User: The target is the copper-binding protein from unclassified Limnohabitans, and the binder is a 75-residue minibinder.
Target sequence: MVKFLKPMLSVLVLCGGLSCGMTGMAQTAPQTPQTRSSAAAFTEAEVKKVDLSTGKVTLRHGEIKSLDMPPMTMVFTVKDKSLLQGVVAGDQVRFVVVSENGKLVITELVK
Starting binder, the first parent sequence: SSSMSEEEAERIRKIIKKIAEEIIEENKDDVKSGKIDKAVVIWKIAKEVVKRLGPKAIPFFDEVNDYASEKLDKI

Backbone model:
């Protein structure tokens, strides 16, 4: 099994109380890592339009330094349509986009 | 500043259109075949526009996106 990055291992160590999700009958939710912000290169944006049928979202985003992309409004494709669940026009979101295989793909999108 | 003259704005738009046309032409076969997405072409246009015109071009990027998208939809 691959060794996880230090932040993920640190979280597991901090869970030294190992009362993980199996106490879920006590309503302690196991894990979604969304309870702590990862250090990914998030960019702020306002959602202008959502198209669930095509998996596309129109974002008015700030500068994306990793791509040298200026602030603009652009249509992105999400990696998974589930990323757009509960997202509506007017929402303020943070997202991660990568350039891969000739496409700009959103890999994370959170409110 | 926001008080850019109309003549300078029109000159900037002409330069942007030239840049967009060049980059679209360079990439149109890849877009037609699906090798690259239209968003990647628009991203390339935006980078070149900032490189050549500097930050004064930023207010024009919604117009860049609209123009380039329209052109790319026609190929």
């Amino acid at each position: 099994m691959v060794k996880f990055l230090k932040p993920m291992l640190s979280v597991l160590v901090l869970c030294g109380g190992l009362s993980c999700g199996m106490t879920g009958m006590a309503q302690t939710a196991p894990q979604t890592p969304q309870t702590r912000s990862s250090a990914a290169a998030f960019t702020e944006a306002e959602v202008k339009k959502v198209d669930l049928s095509t998996g596309k979202v129109t974002l008015r985003h700030g500068e994306i330094k990793s791509l040298d992309m200026p602030p603009m409004t652009m249509v992105f494709t999400v990696k998974d349509k589930s990323l757009l669940q509960g997202v509506v026009a007017g929402d303020q979101v943070r997202f991660v986009v990568v350039s891969e295989n000739g496409k700009l793909v959103i890999t994370e999108l959170v409110k | 500043s926001s008080s850019m003259s109309e003549e300078e704005a029109e000159r900037i738009r002409k330069i942007i259109k030239k840049i967009a046309e060049e980059i679209i032409e360079e990439n149109k076969d890849d877009v037609k075949s699906g090798k690259i997405d239209k968003a990647v072409v628009i991203w390339k246009i935006a980078k070149e526009v900032v490189k050549r015109l500097g930050p004064k071009a930023i207010p024009f990027f919604d117009e860049v996106n609209d123009y380039a998208s329209e052109k790319l939809d026609k190929i």
Nothing here was measured in a laboratory: the structures and the effects on binding are all computational predictions. The first mutant carries two replacements in the binder, K35P in a loop and N65D in helix 3. What did the old residues do, and how does the mutant fare?

Model: K35 only grazes target N101 and G102, and N65 lies just within reach of target M72 and T73. The double mutant is predicted to be damaging, so the parent sequence stays. P35 still makes only marginal contacts, now including target K103, while D65 sits more firmly against T73. Next door, however, binder I36 loses its contact with G102. Proline's rigidity may disturb this loop, though the pair can't be separated.

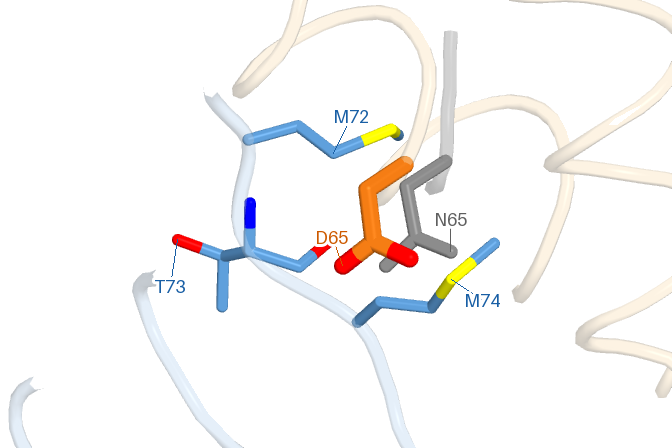
Close-up of N65D near target M72, T73 and M74, with the old side chain gray, the new one orange and the target's residues blue. In every panel, a dashed line is a polar contact in that particular model; the text follows the consensus of the predictions, so the two can differ.

User: On that same parent, take A46G in helix 2 with F61Y in helix 3. Both old residues rest on target P70. Does trimming one and adding a hydroxyl to the other help?

Model: The modelled interaction gets weaker, and the parent sequence is kept. G46 has almost no contact left with P70, whereas Y61 keeps P70 and adds target P71. Binder D62 also gains a salt bridge with target R60. Since contacts are gained as well as lost, they don't settle the matter; the missing methyl group at 46 is one plausible cost.

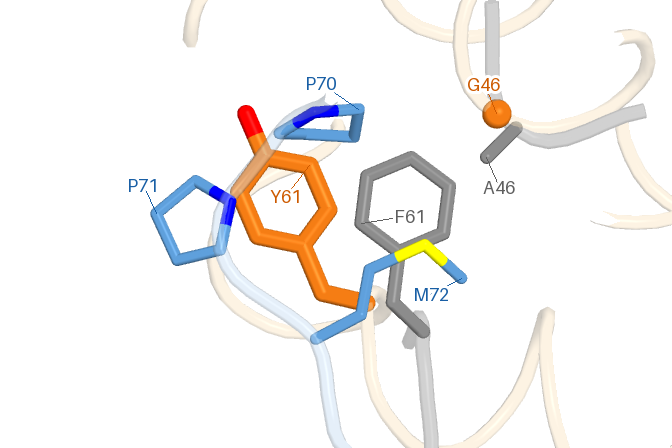
Close-up of A46G and F61Y beside target P70, P71 and M72.

User: Now V40T and K47R, both in helix 2. V40 lies against target K103, and K47 against target D68. What happens?

Model: This mutant is predicted to be advantageous, and it becomes the new parent sequence. The side chain of T40 hydrogen-bonds to the backbone of target G102, in place of V40's contact with K103. R47 stays beside D68 and keeps the positive charge. Nearby, the side chain of binder D37 gains a hydrogen bond to the backbone of target L104, and binder A39 now touches L104. A polar group at 40 probably suits the exposed backbone there, but the gain belongs to the pair.

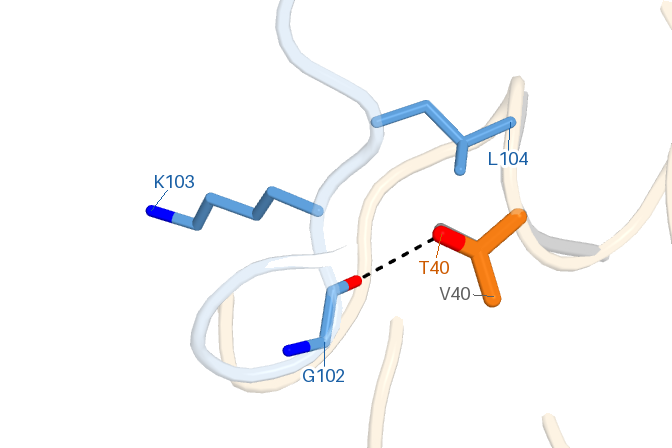
Close-up of V40T near target G102, K103 and L104.

User: With T40 and R47 in place, consider I12L in helix 1 and D37E in the loop before helix 2. What was each old residue doing?

Model: I12 has no lasting contact with the target. D37 is busy: its backbone pairs with that of target G102, its side chain hydrogen-bonds to the backbone of L104, and it lies against K103. The mutant is predicted to be damaging and isn't carried forward. E37 keeps the G102 pairing and the K103 contact but loses the bond to L104, and A39 loses L104 too. T40 does gain packing on G102. Glutamate has the same charge but is longer, which may fit less well; L12 still touches nothing.

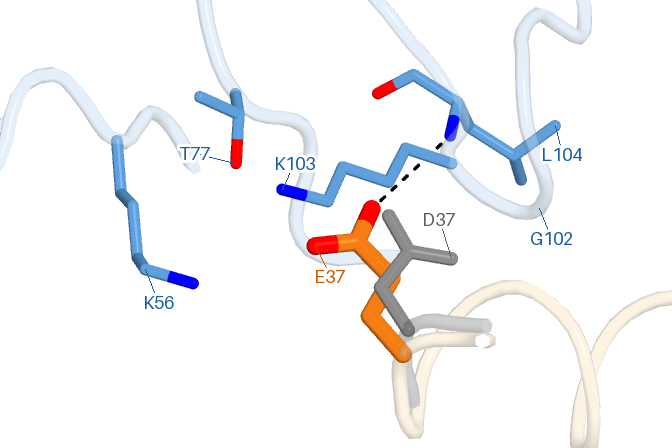
Close-up of D37E among target K56, T77, G102, K103 and L104.

User: Try D37E again, this time with R47E. D37 has the contacts you just described, and R47 sits beside target D68.

Model: Here the modelled interaction gets much weaker, and the parent sequence is unchanged. The model finds no dependable placement for this mutant, so there are no new contacts to describe. A likely contributor is charge: E47 would set a negative group near the negative D68, where R47 offers a positive one. The share due to E37 can't be told.

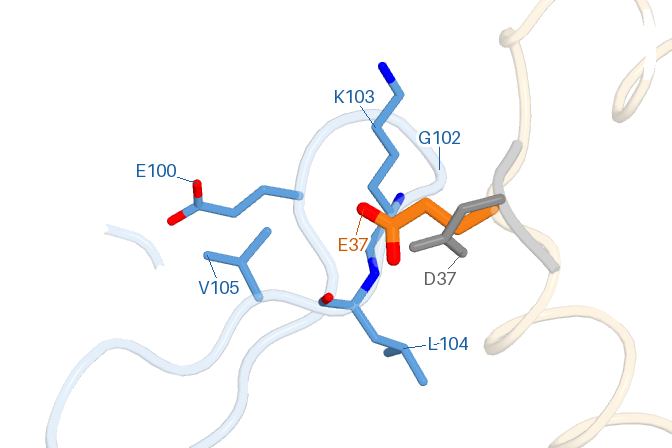
Close-up of D37E, laid onto the parent's pose, near target E100, G102, K103, L104 and V105.

User: What about A46L with F61D? In the current parent, both old residues touch target P70 and M72.

Model: The pair is predicted to be severely damaging and is dropped. Again the binder can't be placed reliably, so the reason has to come from the parent's contacts. D61 would bring a charge to a largely nonpolar patch, and L46 would need more room than alanine. Either could hurt.

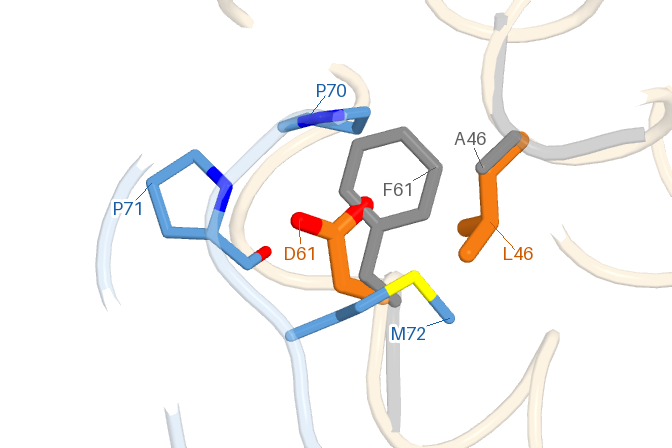
Close-up of A46L and F61D, laid onto the parent's pose, beside target P70, P71 and M72.

User: Next, D37E is combined with D62W. What does D62, in helix 3, contribute before it is replaced?

Model: D62 hydrogen-bonds to target T73, both to its backbone and to its side chain, while D37 holds G102, K103 and L104. The double replacement is predicted to be strongly damaging, so the parent sequence remains. W62 finds no lasting contact. E37 stays against K103 and reaches target T77, but gives up its bonds to G102 and L104. A39 moves from L104 to target M74, and T40 packs on G102. Tryptophan lacks the carboxylate that served T73, a probable part of the loss.

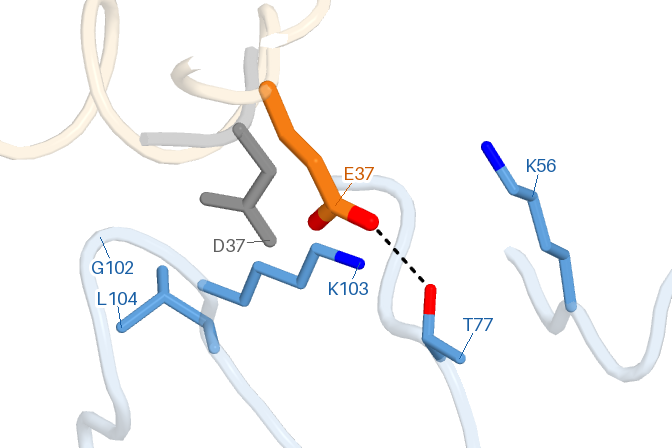
Close-up of D37E near target K56, T77, G102, K103 and L104.

User: Consider R47S and N65Y, one in helix 2 and one in helix 3.

Model: R47 rests against target D68, and the side chain of N65 hydrogen-bonds to the backbone of target T73. Replacing both makes the modelled interaction much weaker; the mutant is set aside. No trustworthy arrangement emerges for it. Serine is short and uncharged, so it can't offer D68 what arginine does, and tyrosine is far bulkier than asparagine. Which matters more is unknown.

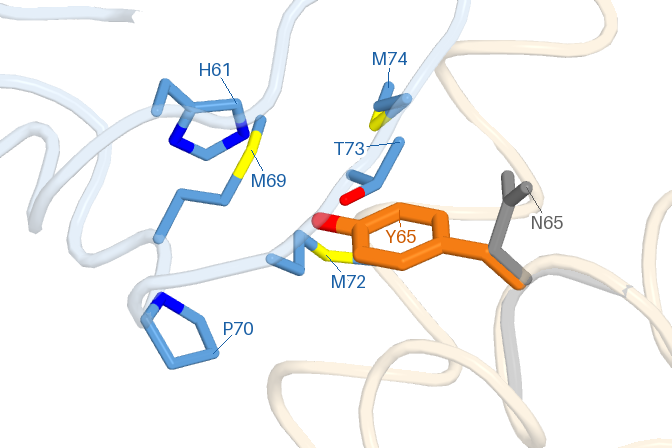
Close-up of N65Y, laid onto the parent's pose, near target H61, M69, P70, M72, T73 and M74.

User: Do larger aromatic side chains work at the start of helix 2? The mutant is I36Y with A39F; I36 touches target G102 and A39 touches target L104.

Model: The combination is predicted to be damaging, and the parent sequence stands. Y36 still packs on G102, but F39 leaves L104 for target M74 and V75. At the same time, D37 loses its bond to the L104 backbone, and D62 loses one of its two bonds to T73. The bulk of F39 may shift the helix slightly, at the expense of those polar contacts.

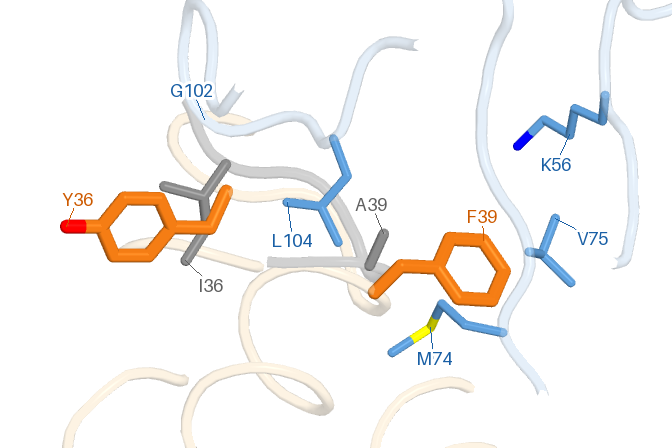
Close-up of I36Y and A39F near target K56, M74, V75, G102 and L104.

User: Then D37N, with W43Y in helix 2. What does W43 hold?

Model: W43 covers target L67, M69, S99 and L104, and its side chain hydrogen-bonds to the backbone of L67. D37 keeps its contacts with G102, K103 and L104. The predicted effect of replacing both is heavily damaging, so neither is kept. Y43 retains the L67 bond and most of the packing but no longer reaches S99. N37 keeps K103 and L104 yet loses the backbone pairing with G102, and T40 gains a bond to the L104 backbone. A smaller ring at 43 and a lost negative charge beside K103 are both reasonable suspects.

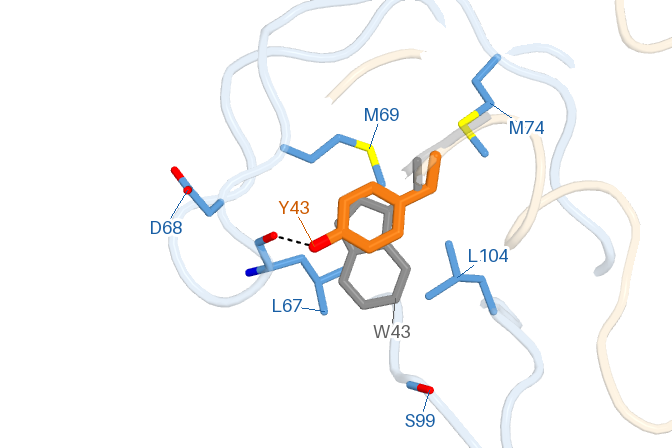
Close-up of W43Y among target L67, D68, M69, M74, S99 and L104.

User: D62W returns, now beside R47N. The parent has D62 bonded to target T73 and R47 against target D68.

Model: Together they are predicted to be very damaging, and the parent sequence carries on. The mutant's position on the target stays unresolved. W62 would again lack the acidic group that bonds to T73, and N47 has no charge to set against D68.

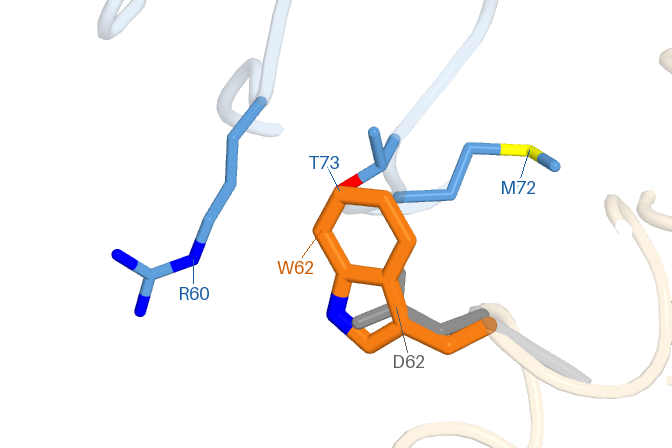
Close-up of D62W, laid onto the parent's pose, near target R60, M72 and T73.

User: And D37S with N65L? D37 still bonds to G102 and L104 and lies on K103, and N65 bonds to the T73 backbone.

Model: The modelled interaction gets far weaker, and the parent sequence is retained. Once more, no reliable pose is available to compare. Serine removes the negative charge next to the positive K103, and leucine can't form N65's side-chain hydrogen bond. The two effects remain tangled.

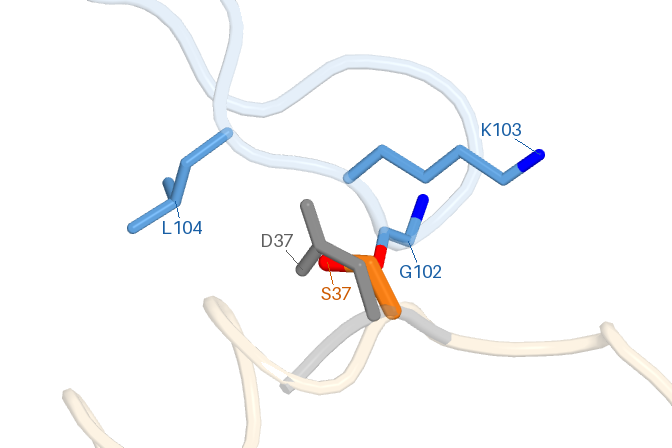
Close-up of D37S, laid onto the parent's pose, near target G102, K103 and L104.

User: Here is another pair on the same parent: I36F in the loop and F61L in helix 3. I36 packs on target G102, F61 on target P70 and M72.

Model: This one is predicted to be advantageous and becomes the parent sequence. F36 keeps G102, L61 keeps P70 and M72, and binder I58 now touches target P71. With the main contacts so alike, the structure gives little explanation. It does suggest that a nonpolar side chain without a ring can serve at 61.

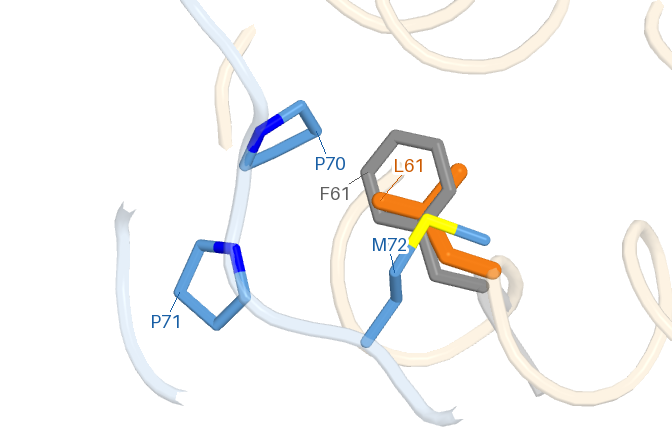
Close-up of F61L beside target P70, P71 and M72.

User: From this new parent, F36S and R47N are made together. F36 lies on target G102, R47 on target D68.

Model: The mutant is predicted to be damaging, so F36 and R47 stay. S36 has only faint contact with G102 and K103. N47 does form a side-chain hydrogen bond to the backbone of D68, but that evidently doesn't make up for the rest. Losing nonpolar bulk at 36 and positive charge at 47 are both likely costs.

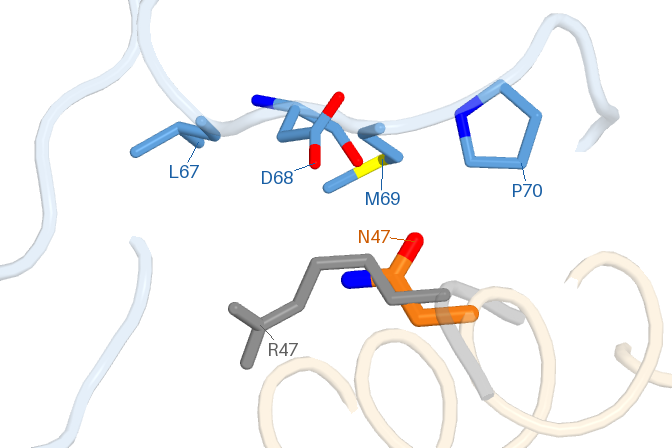
Close-up of R47N near target L67, D68, M69 and P70.

User: What if N65 becomes alanine, N65A, along with I75L at the very end of the chain?

Model: N65 bonds through its side chain to the T73 backbone, while I75 has no lasting contact with the target. Even so, the pair is predicted to be advantageous and is carried forward as the parent sequence. A65 merely skims M72 and T73, L75 touches nothing, and I58 loses P71. The contacts don't explain this gain, and nothing shows which replacement brings it.

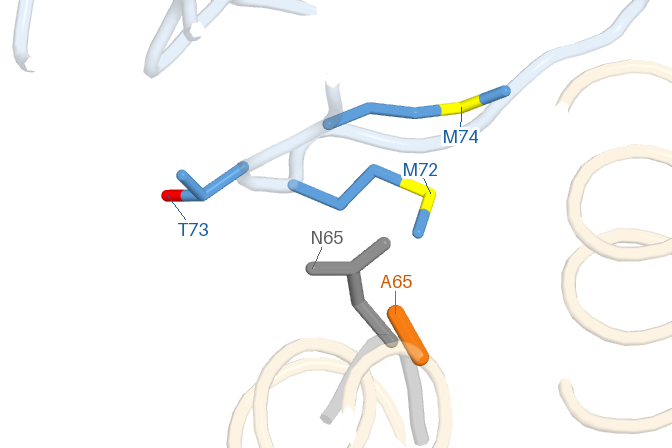
Close-up of N65A near target M72, T73 and M74.

User: Now A39V with A46F, both in helix 2. A39 touches target L104; A46 touches target P70 and M72.

Model: The outcome is predicted to be severely damaging, and both alanines are kept. The model can't place this mutant with confidence. Both replacements add bulk where a small side chain lies close to the target, so crowding is a fair guess, most of all for phenylalanine.

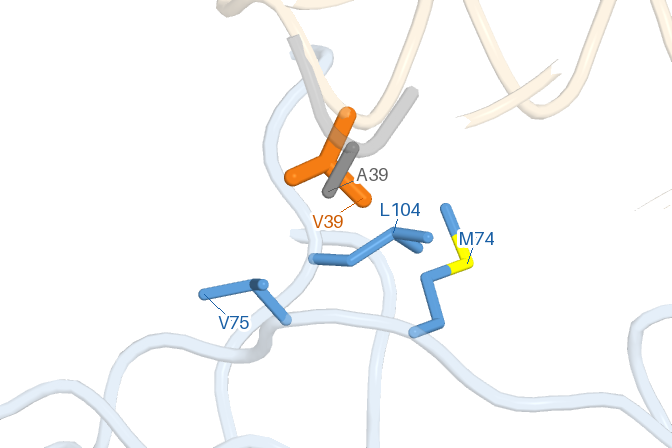
Close-up of A39V near target M74, V75 and L104.

User: And D37R with A39S, where D37 meets G102, K103 and L104, and A39 meets L104?

Model: A large loss is predicted, and the parent sequence is unchanged. No dependable pose comes out. R37 would put a positive charge near the positive K103, a probable source of repulsion; the part played by S39 is unclear.

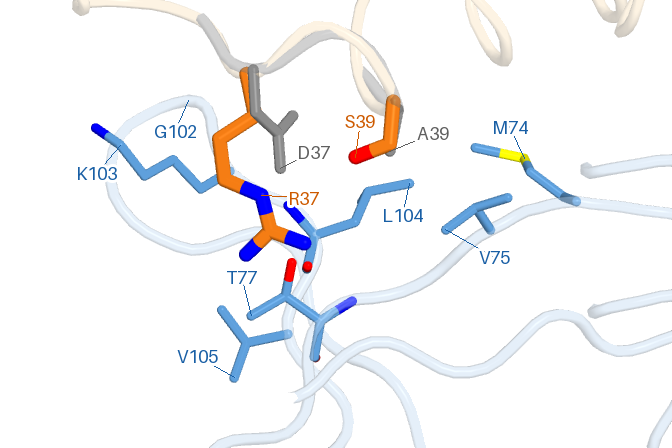
Close-up of D37R and A39S, laid onto the parent's pose, near target M74, V75, T77, G102, K103, L104 and V105.

User: Which sequence comes out best overall, and what does this target want from a binder?

Model: The best is the parent that carries I36F, V40T, K47R, F61L, N65A and I75L, with a large predicted gain over the start.
Final binder: SSSMSEEEAERIRKIIKKIAEEIIEENKDDVKSGKFDKATVIWKIAREVVKRLGPKAIPFLDEVADYASEKLDKL

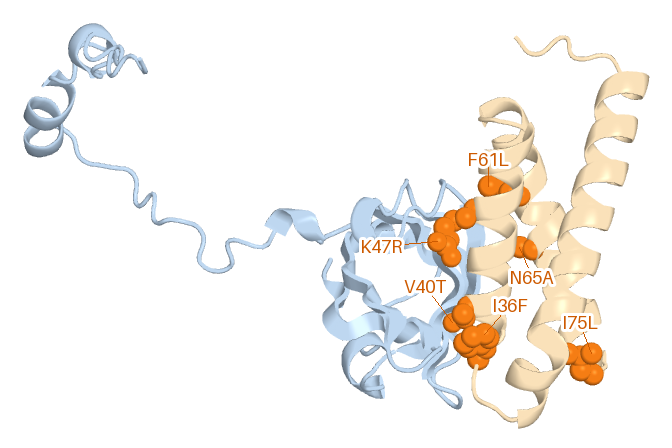
The whole final complex, with the target pale blue, the binder pale orange and the side chains that differ from the start as orange spheres.

The predictions favor a binder that matches three parts of the site. Around target G102, K103 and L104, they favor aspartate at 37: glutamate, asparagine, serine and arginine all came out worse, though always with a second replacement. Nonpolar bulk at 36 and threonine at 40 appear to suit the same area, while 39 is best left as alanine.

In the middle, W43 spans L67, M69, S99 and L104, and its one tested substitute, tyrosine, lost in company with D37N. Position 47 favors a positive charge facing D68; glutamate, serine and asparagine all appeared in losing pairs.

Near P70, M72 and T73, the predictions favor alanine at 46, neither smaller nor larger, and leucine at 61, with no charge there. D62 should keep its acidic group for T73, as tryptophan failed in both pairs. Position 65 seems to accept a small alanine, while tyrosine and leucine fared badly. Because every mutant changed two residues, these are leanings for each position, not isolated effects.